Editing a nanobody against a bacterial HTH cro/C1-type domain-containing protein

The target is a bacterial HTH cro/C1-type domain-containing protein, with the sequence: MKDLNVAIDINKGMLGVINDMNELNFVDGIKTLNKLYGVTLKALARHTGINYSTLRCMCNTEDKCISNANCREAIQNLKVIYISK

The starting nanobody, numbered sequentially along its chain: QVQLQESGGGLVQAGGSLRLSCAASGRLFRYWAAGWFRQAPGKEREFVATVSGDGGSTVYADFVKGRFTLSRDNAKNMVYLQMNSLKPEDTAVYYCGAAPSFSPRIGPGEIDYWGQGTQVTVSS

Co-folded model of the target and the binder:
């Protein structure tokens, strides 16, 4: 396990991404959390309420449309989990 | 979505200079690695230079070190390639590319988004 300072720096970066997410950049935000910060797609599915298969498609292919309302709800769920603590 | 638009290409004489600009859309661009690739007719797209999201790490292909300088301005969502001492062999379409994470070995297959390219032509 890496030292605490590495974990704190990763957490700060993740919070920045989540704070900058919106329905227009949602897929890019998911990719950033997954590929840059190492949050697994299974964890993102649990935390957002979006099916794992939908998230996998977002990361691997062209945009897969979900409603703007579903994007906003998913972002709010991420904020509750990662920022409100 | 990150969207990329190149500009600054054109015709220049050998020994001249050009500054390529890449304008990016989106608030998440500042987290993403970005850089330049080029493709001459009949050749594969090749790495030129990349920079990490925070600007802290920059990598250049061996053939362009000393002549080209890559920089980024995250306040403006811009990436720049200053090209000096241009040679006819630098003639190519130059593409801006972006990827979610930085890697010293980033190849064209690791790029998630491309611009449409800007033509650079260096005449003798």
């Amino acid at each position: 396990m890496k030292d605490l300072n590495v974990a704190i720096d990763i957490n700060k970066g993740m919070l920045g991404v989540i704070n900058d997410m919106n329905e227009l950049n949602f897929v890019d935000g998911i990719k950033t959390l997954n590929k840059l910060y190492g949050v697994t797609l299974k964890a993102l599915a649990r935390h957002t309420g979006i099916n794992y298969s939908t998230l996998r498609c977002m990361c691997n292919t062209e945009d897969k449309c979900i409603s703007n309302a579903n994007c906003r709800e998913a972002i709010q769920n991420l904020k509750v989990i990662y920022i409100s603590k | 979505q990150v969207q990329l638009q190149e500009s600054g290409g054109g015709l220049v004489q050998a020994g001249g200079s050009l500054r390529l600009s890449c304008a990016a859309s989106g608030r998440l661009f500042r987290y993403w690695a970005a850089g330049w690739f080029r493709q001459a007719p009949g050749k594969e797209r090749e790495f030129v230079a990349t920079v990490s999201g925070d600007g802290g790490s920059t990598v250049y292909a061996d053939f362009v070190k000393g002549r080209f300088t890559l920089s980024r301005d995250n306040a403006k969502n811009m990436v720049y390639l200053q090209m000096n001492s241009l040679k006819p062999e630098d003639t190519a379409v130059y593409y801006c590319g972006a990827a979610p994470s930085f890697s010293p070995r980033i190849g064209p297959g690791e790029i998630d988004y491309w611009g449409q390219g800007t033509q650079v032509t260096v005449s003798s």

All structures and binding effects described here are computed, and none has been measured.

The first mutant carries R27Y in CDR1, and predicted binding is reduced. The nanobody's R27 lies against target D20 and forms a salt bridge with it, whereas the tyrosine mutant has no reliable modelled pose. Losing a positive charge beside this aspartate is a plausible cause. The starting design remains the baseline.

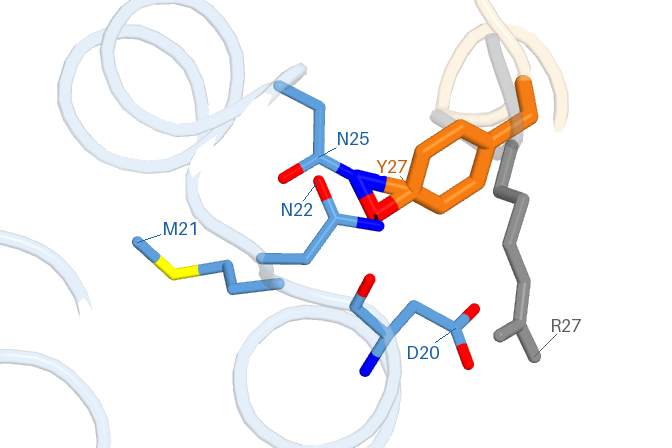
R27Y near target D20 and N25, with the old side chain gray, the new one orange and target residues blue. These views use one predicted model apiece and draw its polar contacts as dashes; the description keeps to bonds found in a majority of the models.

Y113R, in CDR3, is predicted to improve binding. The tyrosine rests on target D28 and hydrogen-bonds to it. Arginine forms salt bridges with both D28 and target E62, and the nanobody's Q1 gains contact with D28. Pairing with two acidic residues seems to outweigh the nearby positive charge of target K31. This mutant becomes the baseline.

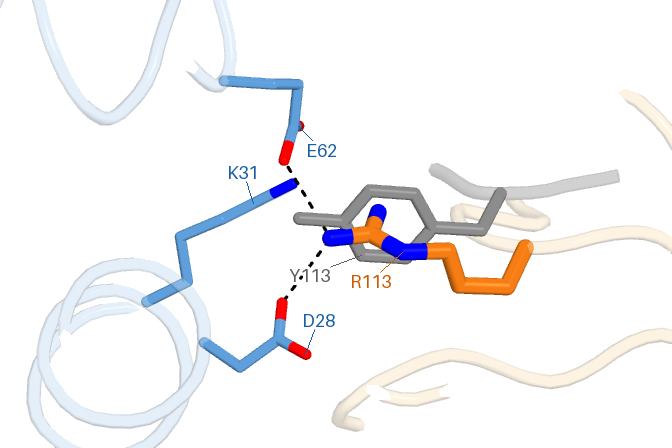
Y113R with target D28, K31 and E62.

With S101D in CDR3, predicted binding is essentially unchanged. The serine only grazes target L36, and the aspartate has no consistent partner, so there appears to be little to lose or gain. The edit is not kept.

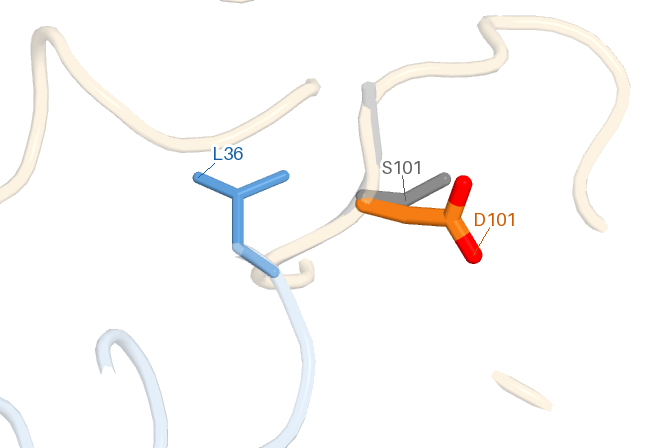
S101D with target L36.

Y31M, in CDR1, is predicted to diminish binding sharply. The tyrosine lies against target G16 and V17 and hydrogen-bonds to their backbone and to D20. The model cannot place the methionine mutant with confidence. Glycine leaves the surface of a helix exposed, which probably suits a flat ring with a hydroxyl better than a flexible, nonpolar chain. Y31 stays.

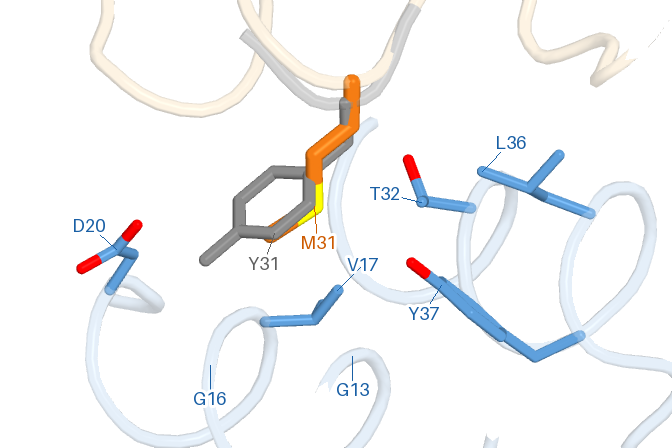
Y31M with target G16, V17 and D20.

The CDR3 mutant P100S is less likely to bind, by the model. Proline sits against target K35, while serine leaves the pose uncertain. The proline ring may supply both a nonpolar contact and a restraint on the loop, so the baseline keeps it.

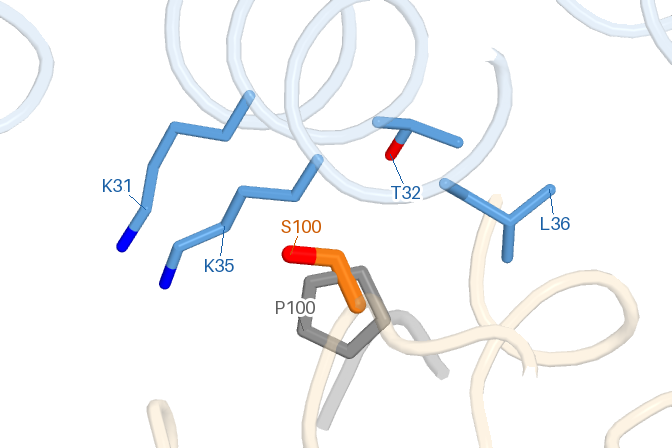
P100S with target K31, T32, K35 and L36.

Y31S greatly reduces predicted binding, and no dependable pose emerges. Serine retains a hydroxyl, but it is probably too short to reach the tyrosine's hydrogen-bond partners or to cover target G16 and V17. The edit is dropped.

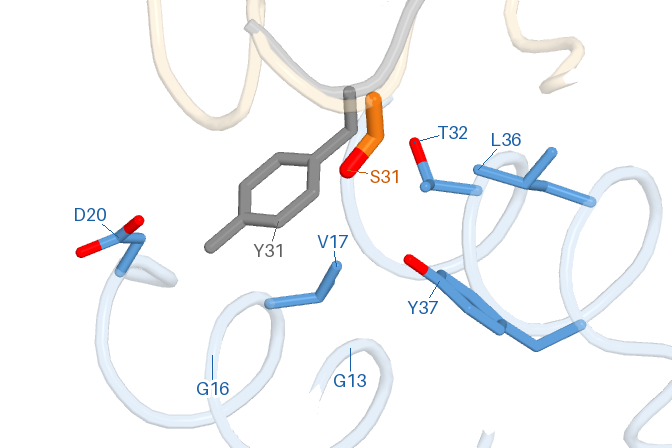
Y31S laid onto the earlier design's pose, with target G16, V17 and D20.

L28H, in CDR1, is predicted to impair binding. The leucine nestles among target V17, D20, N25 and D28. Histidine keeps these neighbours, adds M21 and G29, and hydrogen-bonds to the V17 backbone, while the nanobody's Y31 gains contact with target T32. These added contacts do not explain the loss, though burying a polar ring may carry a cost. Leucine is retained.

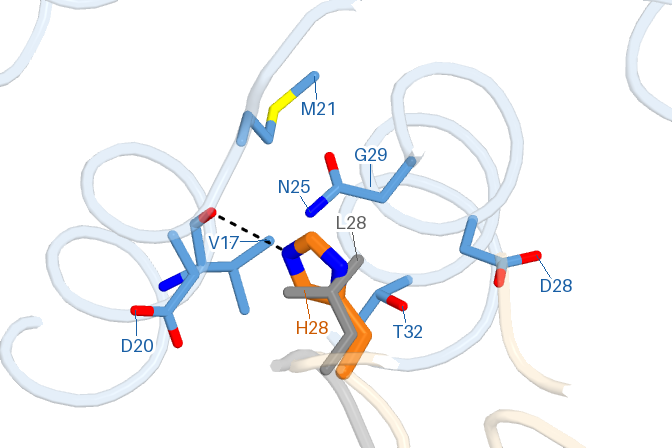
L28H with target V17, D20, M21, N25, D28 and G29.

For Y31L, predicted binding falls steeply. Leucine offers nonpolar bulk, but its side chain cannot make the tyrosine's hydrogen bonds to target G16, V17 and D20, and the mutant has no trustworthy pose. Hydrophobicity alone appears insufficient, and the baseline stands.

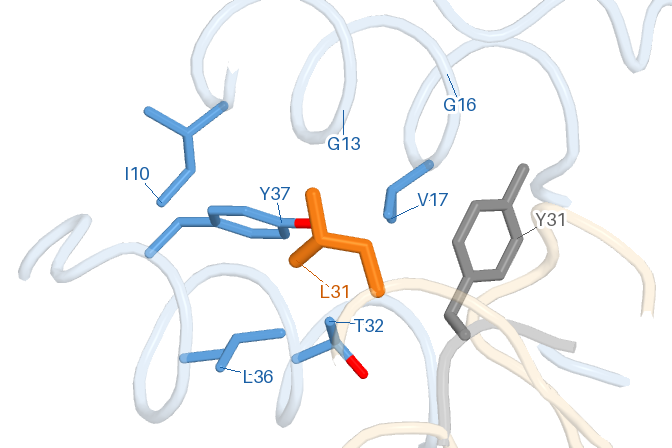
Y31L with target G13, G16, V17 and T32.

The CDR1 edit R30Y makes the nanobody less likely to bind, by the model. Arginine forms a salt bridge with target D20, whereas tyrosine finds no lasting contact. The nanobody's P100 and D112 now rest against target K31, but this apparently does not make up for the lost charge pair. The edit is set aside.

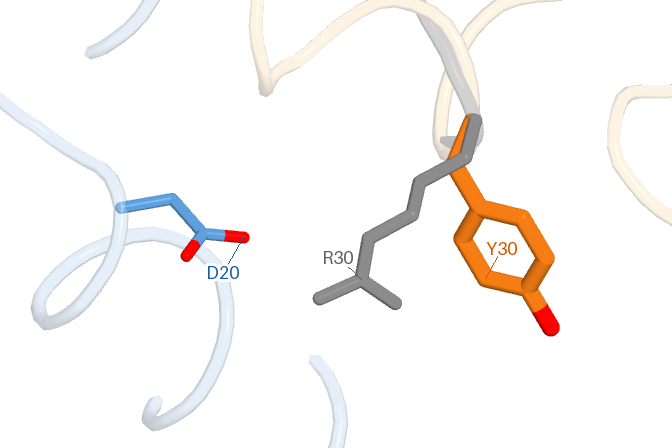
R30Y with target D20.

Predicted binding is reduced with L28Y. Tyrosine preserves the leucine's contacts, also touches target G29, and hydrogen-bonds to the backbone of V17 and M21. As with histidine, the extra contacts leave the outcome unexplained. The site may prefer a compact aliphatic side chain to a ring, and L28 stays.

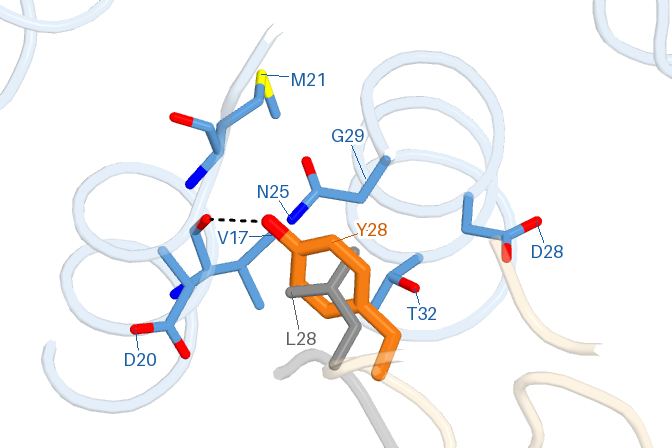
L28Y with target V17, D20, M21, N25, D28 and G29.

Y31V is predicted to impair binding, and its pose is unresolved. Valine has neither the ring that covers target G16 and V17 nor a hydroxyl for D20. The loss is smaller than with methionine, serine or leucine, for no evident structural reason. Tyrosine is kept.

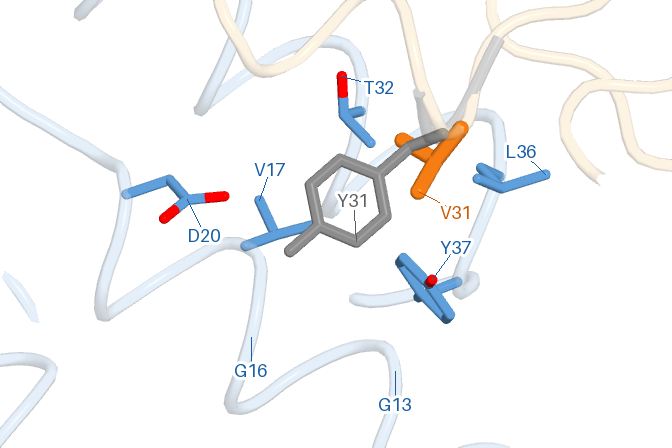
Y31V with target G16, V17 and D20.

With R113F, the nanobody is much less likely to bind, by the model, which finds no convincing pose. Phenylalanine cannot form the arginine's salt bridges to target D28 and E62, or the hydrogen bond the original tyrosine made to D28. This acidic patch seems to need a polar partner, and R113 remains.

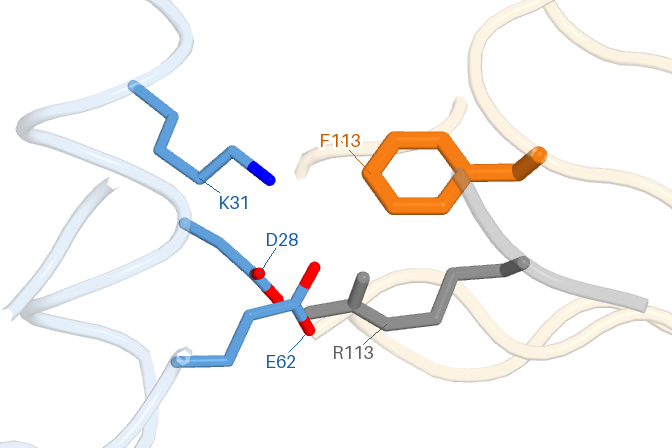
R113F with target D28, K31 and E62.

Y31K is predicted to diminish binding greatly. Lysine could in principle pair with target D20, but the model gives no secure placement. A positive charge appears to be no substitute for the tyrosine's fit against G16 and V17, so the baseline is unaltered.

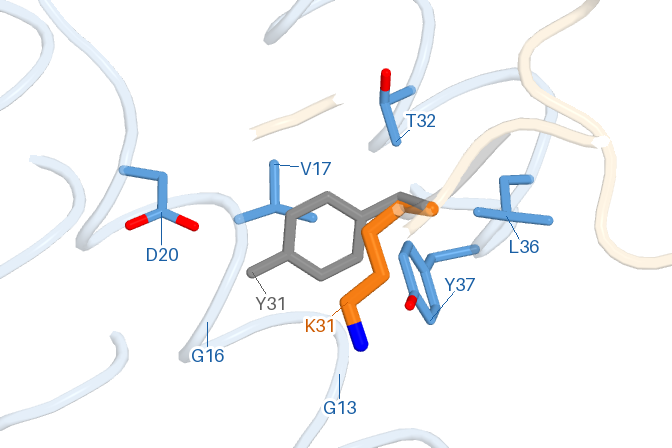
Y31K laid onto the earlier design's pose, with target G16, V17 and D20.

R27K leaves predicted binding about the same. In the current baseline, R27 rests on target D20 without a clear salt bridge, and lysine does likewise. Together with the tyrosine result, this suggests that either long, positive side chain will serve. The edit is not carried forward.

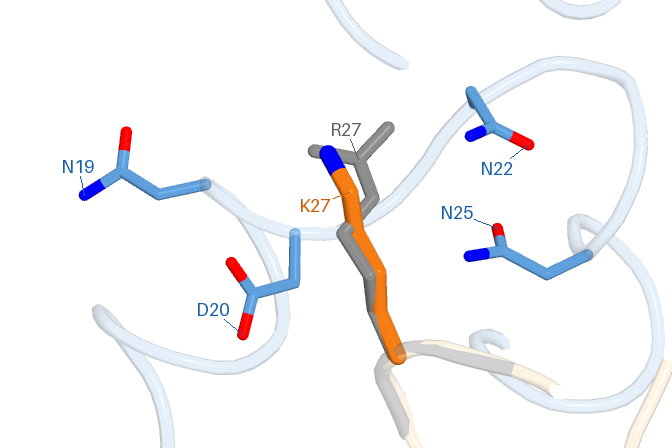
R27K with target N19, D20, N22 and N25.

Predicted binding is improved by R30K. Lysine maintains the arginine's salt bridge to target D20, while the nanobody's L28 loses contact with target V17. Nothing in these contacts accounts for the gain, although the position again seems to suit a positive charge. K30 joins R113 in the baseline.

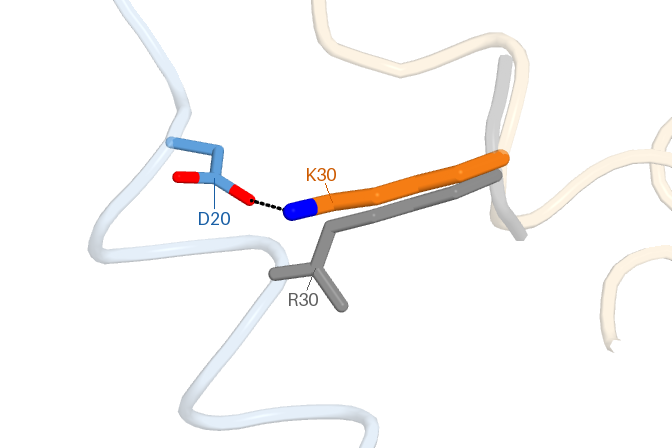
R30K with target D20.

F102P, in CDR3, is predicted to boost binding substantially. Phenylalanine touches target L36 and Y37, and proline touches only L36. Elsewhere, the nanobody's Y31 gains packing on target G16, and its P100 on target K31 and T32. The smaller, more rigid residue may shape the loop so that these neighbours sit closer to the target. The baseline now includes P102.

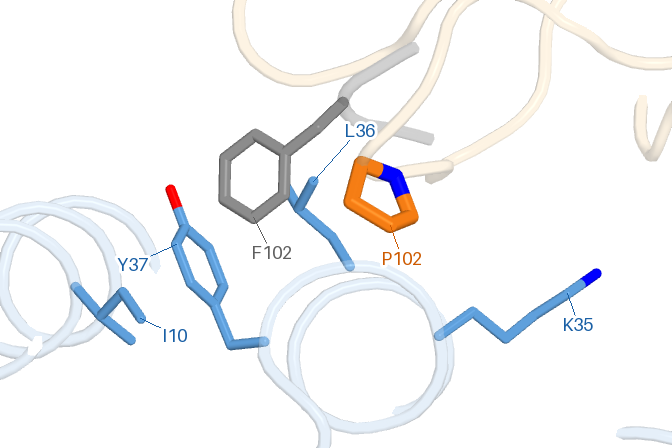
F102P with target K35, L36 and Y37.

The CDR1 edit W32F strongly reduces predicted binding. Both rings lie against target D28, but only tryptophan has an NH with which to hydrogen-bond to target T32. In the mutant, the nanobody's Y31 loses its packing on G16 and touches T32, Q1 gains a hydrogen bond to the D28 backbone, and P100 loses its backbone hydrogen bond with L36. Tryptophan's size and hydrogen bond probably help position both loops, and it stays.

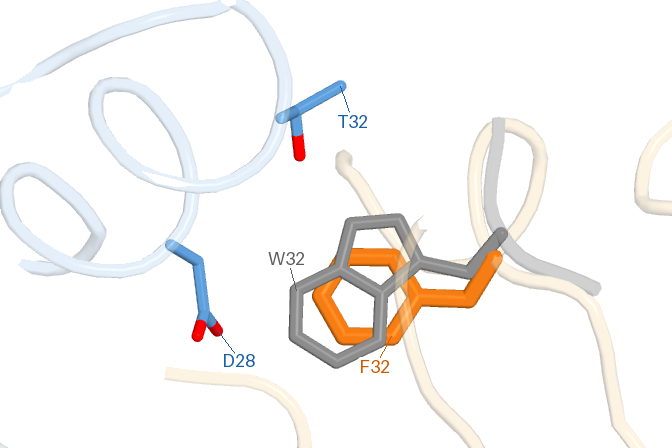
W32F with target D28 and T32.

Y31N is predicted to impair binding. In this baseline, the tyrosine covers target G16, V17 and D20 and hydrogen-bonds to D20 and the G16 backbone. Asparagine only brushes V17, T32, L36 and Y37, while the nanobody's L28 trades contact with D20 for V17. Like the other replacements, it seems unable to combine broad packing with well-placed hydrogen bonds, and it is discarded.

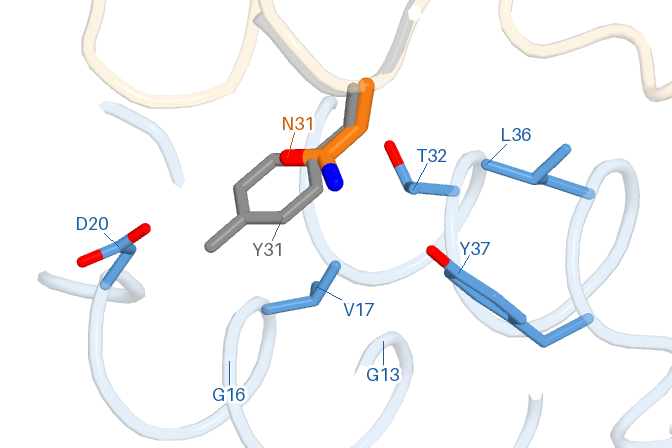
Y31N with target G16, V17, D20, T32, L36 and Y37.

With P102V, predicted binding is reduced. Valine still touches target L36, but the backbone hydrogen bond between the nanobody's P100 and L36 disappears. Since phenylalanine and valine both reach L36 and both fare worse, proline's advantage probably lies in its control of the backbone. P102 is retained.

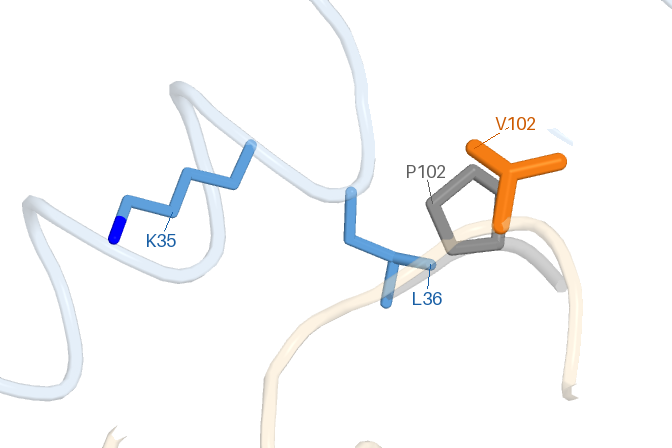
P102V with target K35 and L36.

The best design overall carries R30K, F102P and Y113R. It is predicted to bind much better than the starting nanobody, with moderate confidence in the modelled interface. Its sequence is: QVQLQESGGGLVQAGGSLRLSCAASGRLFKYWAAGWFRQAPGKEREFVATVSGDGGSTVYADFVKGRFTLSRDNAKNMVYLQMNSLKPEDTAVYYCGAAPSPSPRIGPGEIDRWGQGTQVTVSS

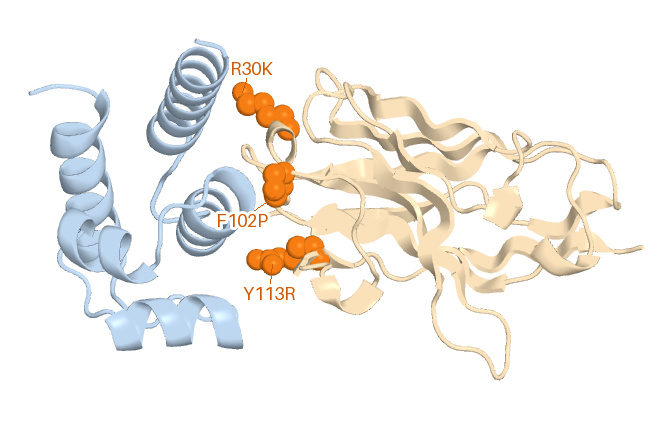
The final complex, with the target pale blue, the nanobody pale orange and side chains that differ from the start as orange spheres.

The predictions favor a binder that meets this target's acidic residues with positive charge: arginine or lysine at position 27 and preferably lysine at 30 for target D20, and arginine at 113 for target D28 and E62. The nanobody's D112 pairs with target K31 and K35, and Q1 and V2 make backbone hydrogen bonds to target L24 and D28, though these three positions are untested.

Against the target's helices, the model prefers tyrosine at 31 to cover G16 and V17 and bond to D20, tryptophan at 32 to lie on D28 and bond to T32, and leucine at 28 between D20, N25 and D28. It favors prolines at 100 and 102 along the stretch from target K31 to L36, while position 101 accepts serine or aspartate. The predictions argue against replacing Y31, shrinking W32 to phenylalanine, giving up either proline, and putting aromatic rings at 28 or in place of the positive charges, even where a replacement makes more contacts.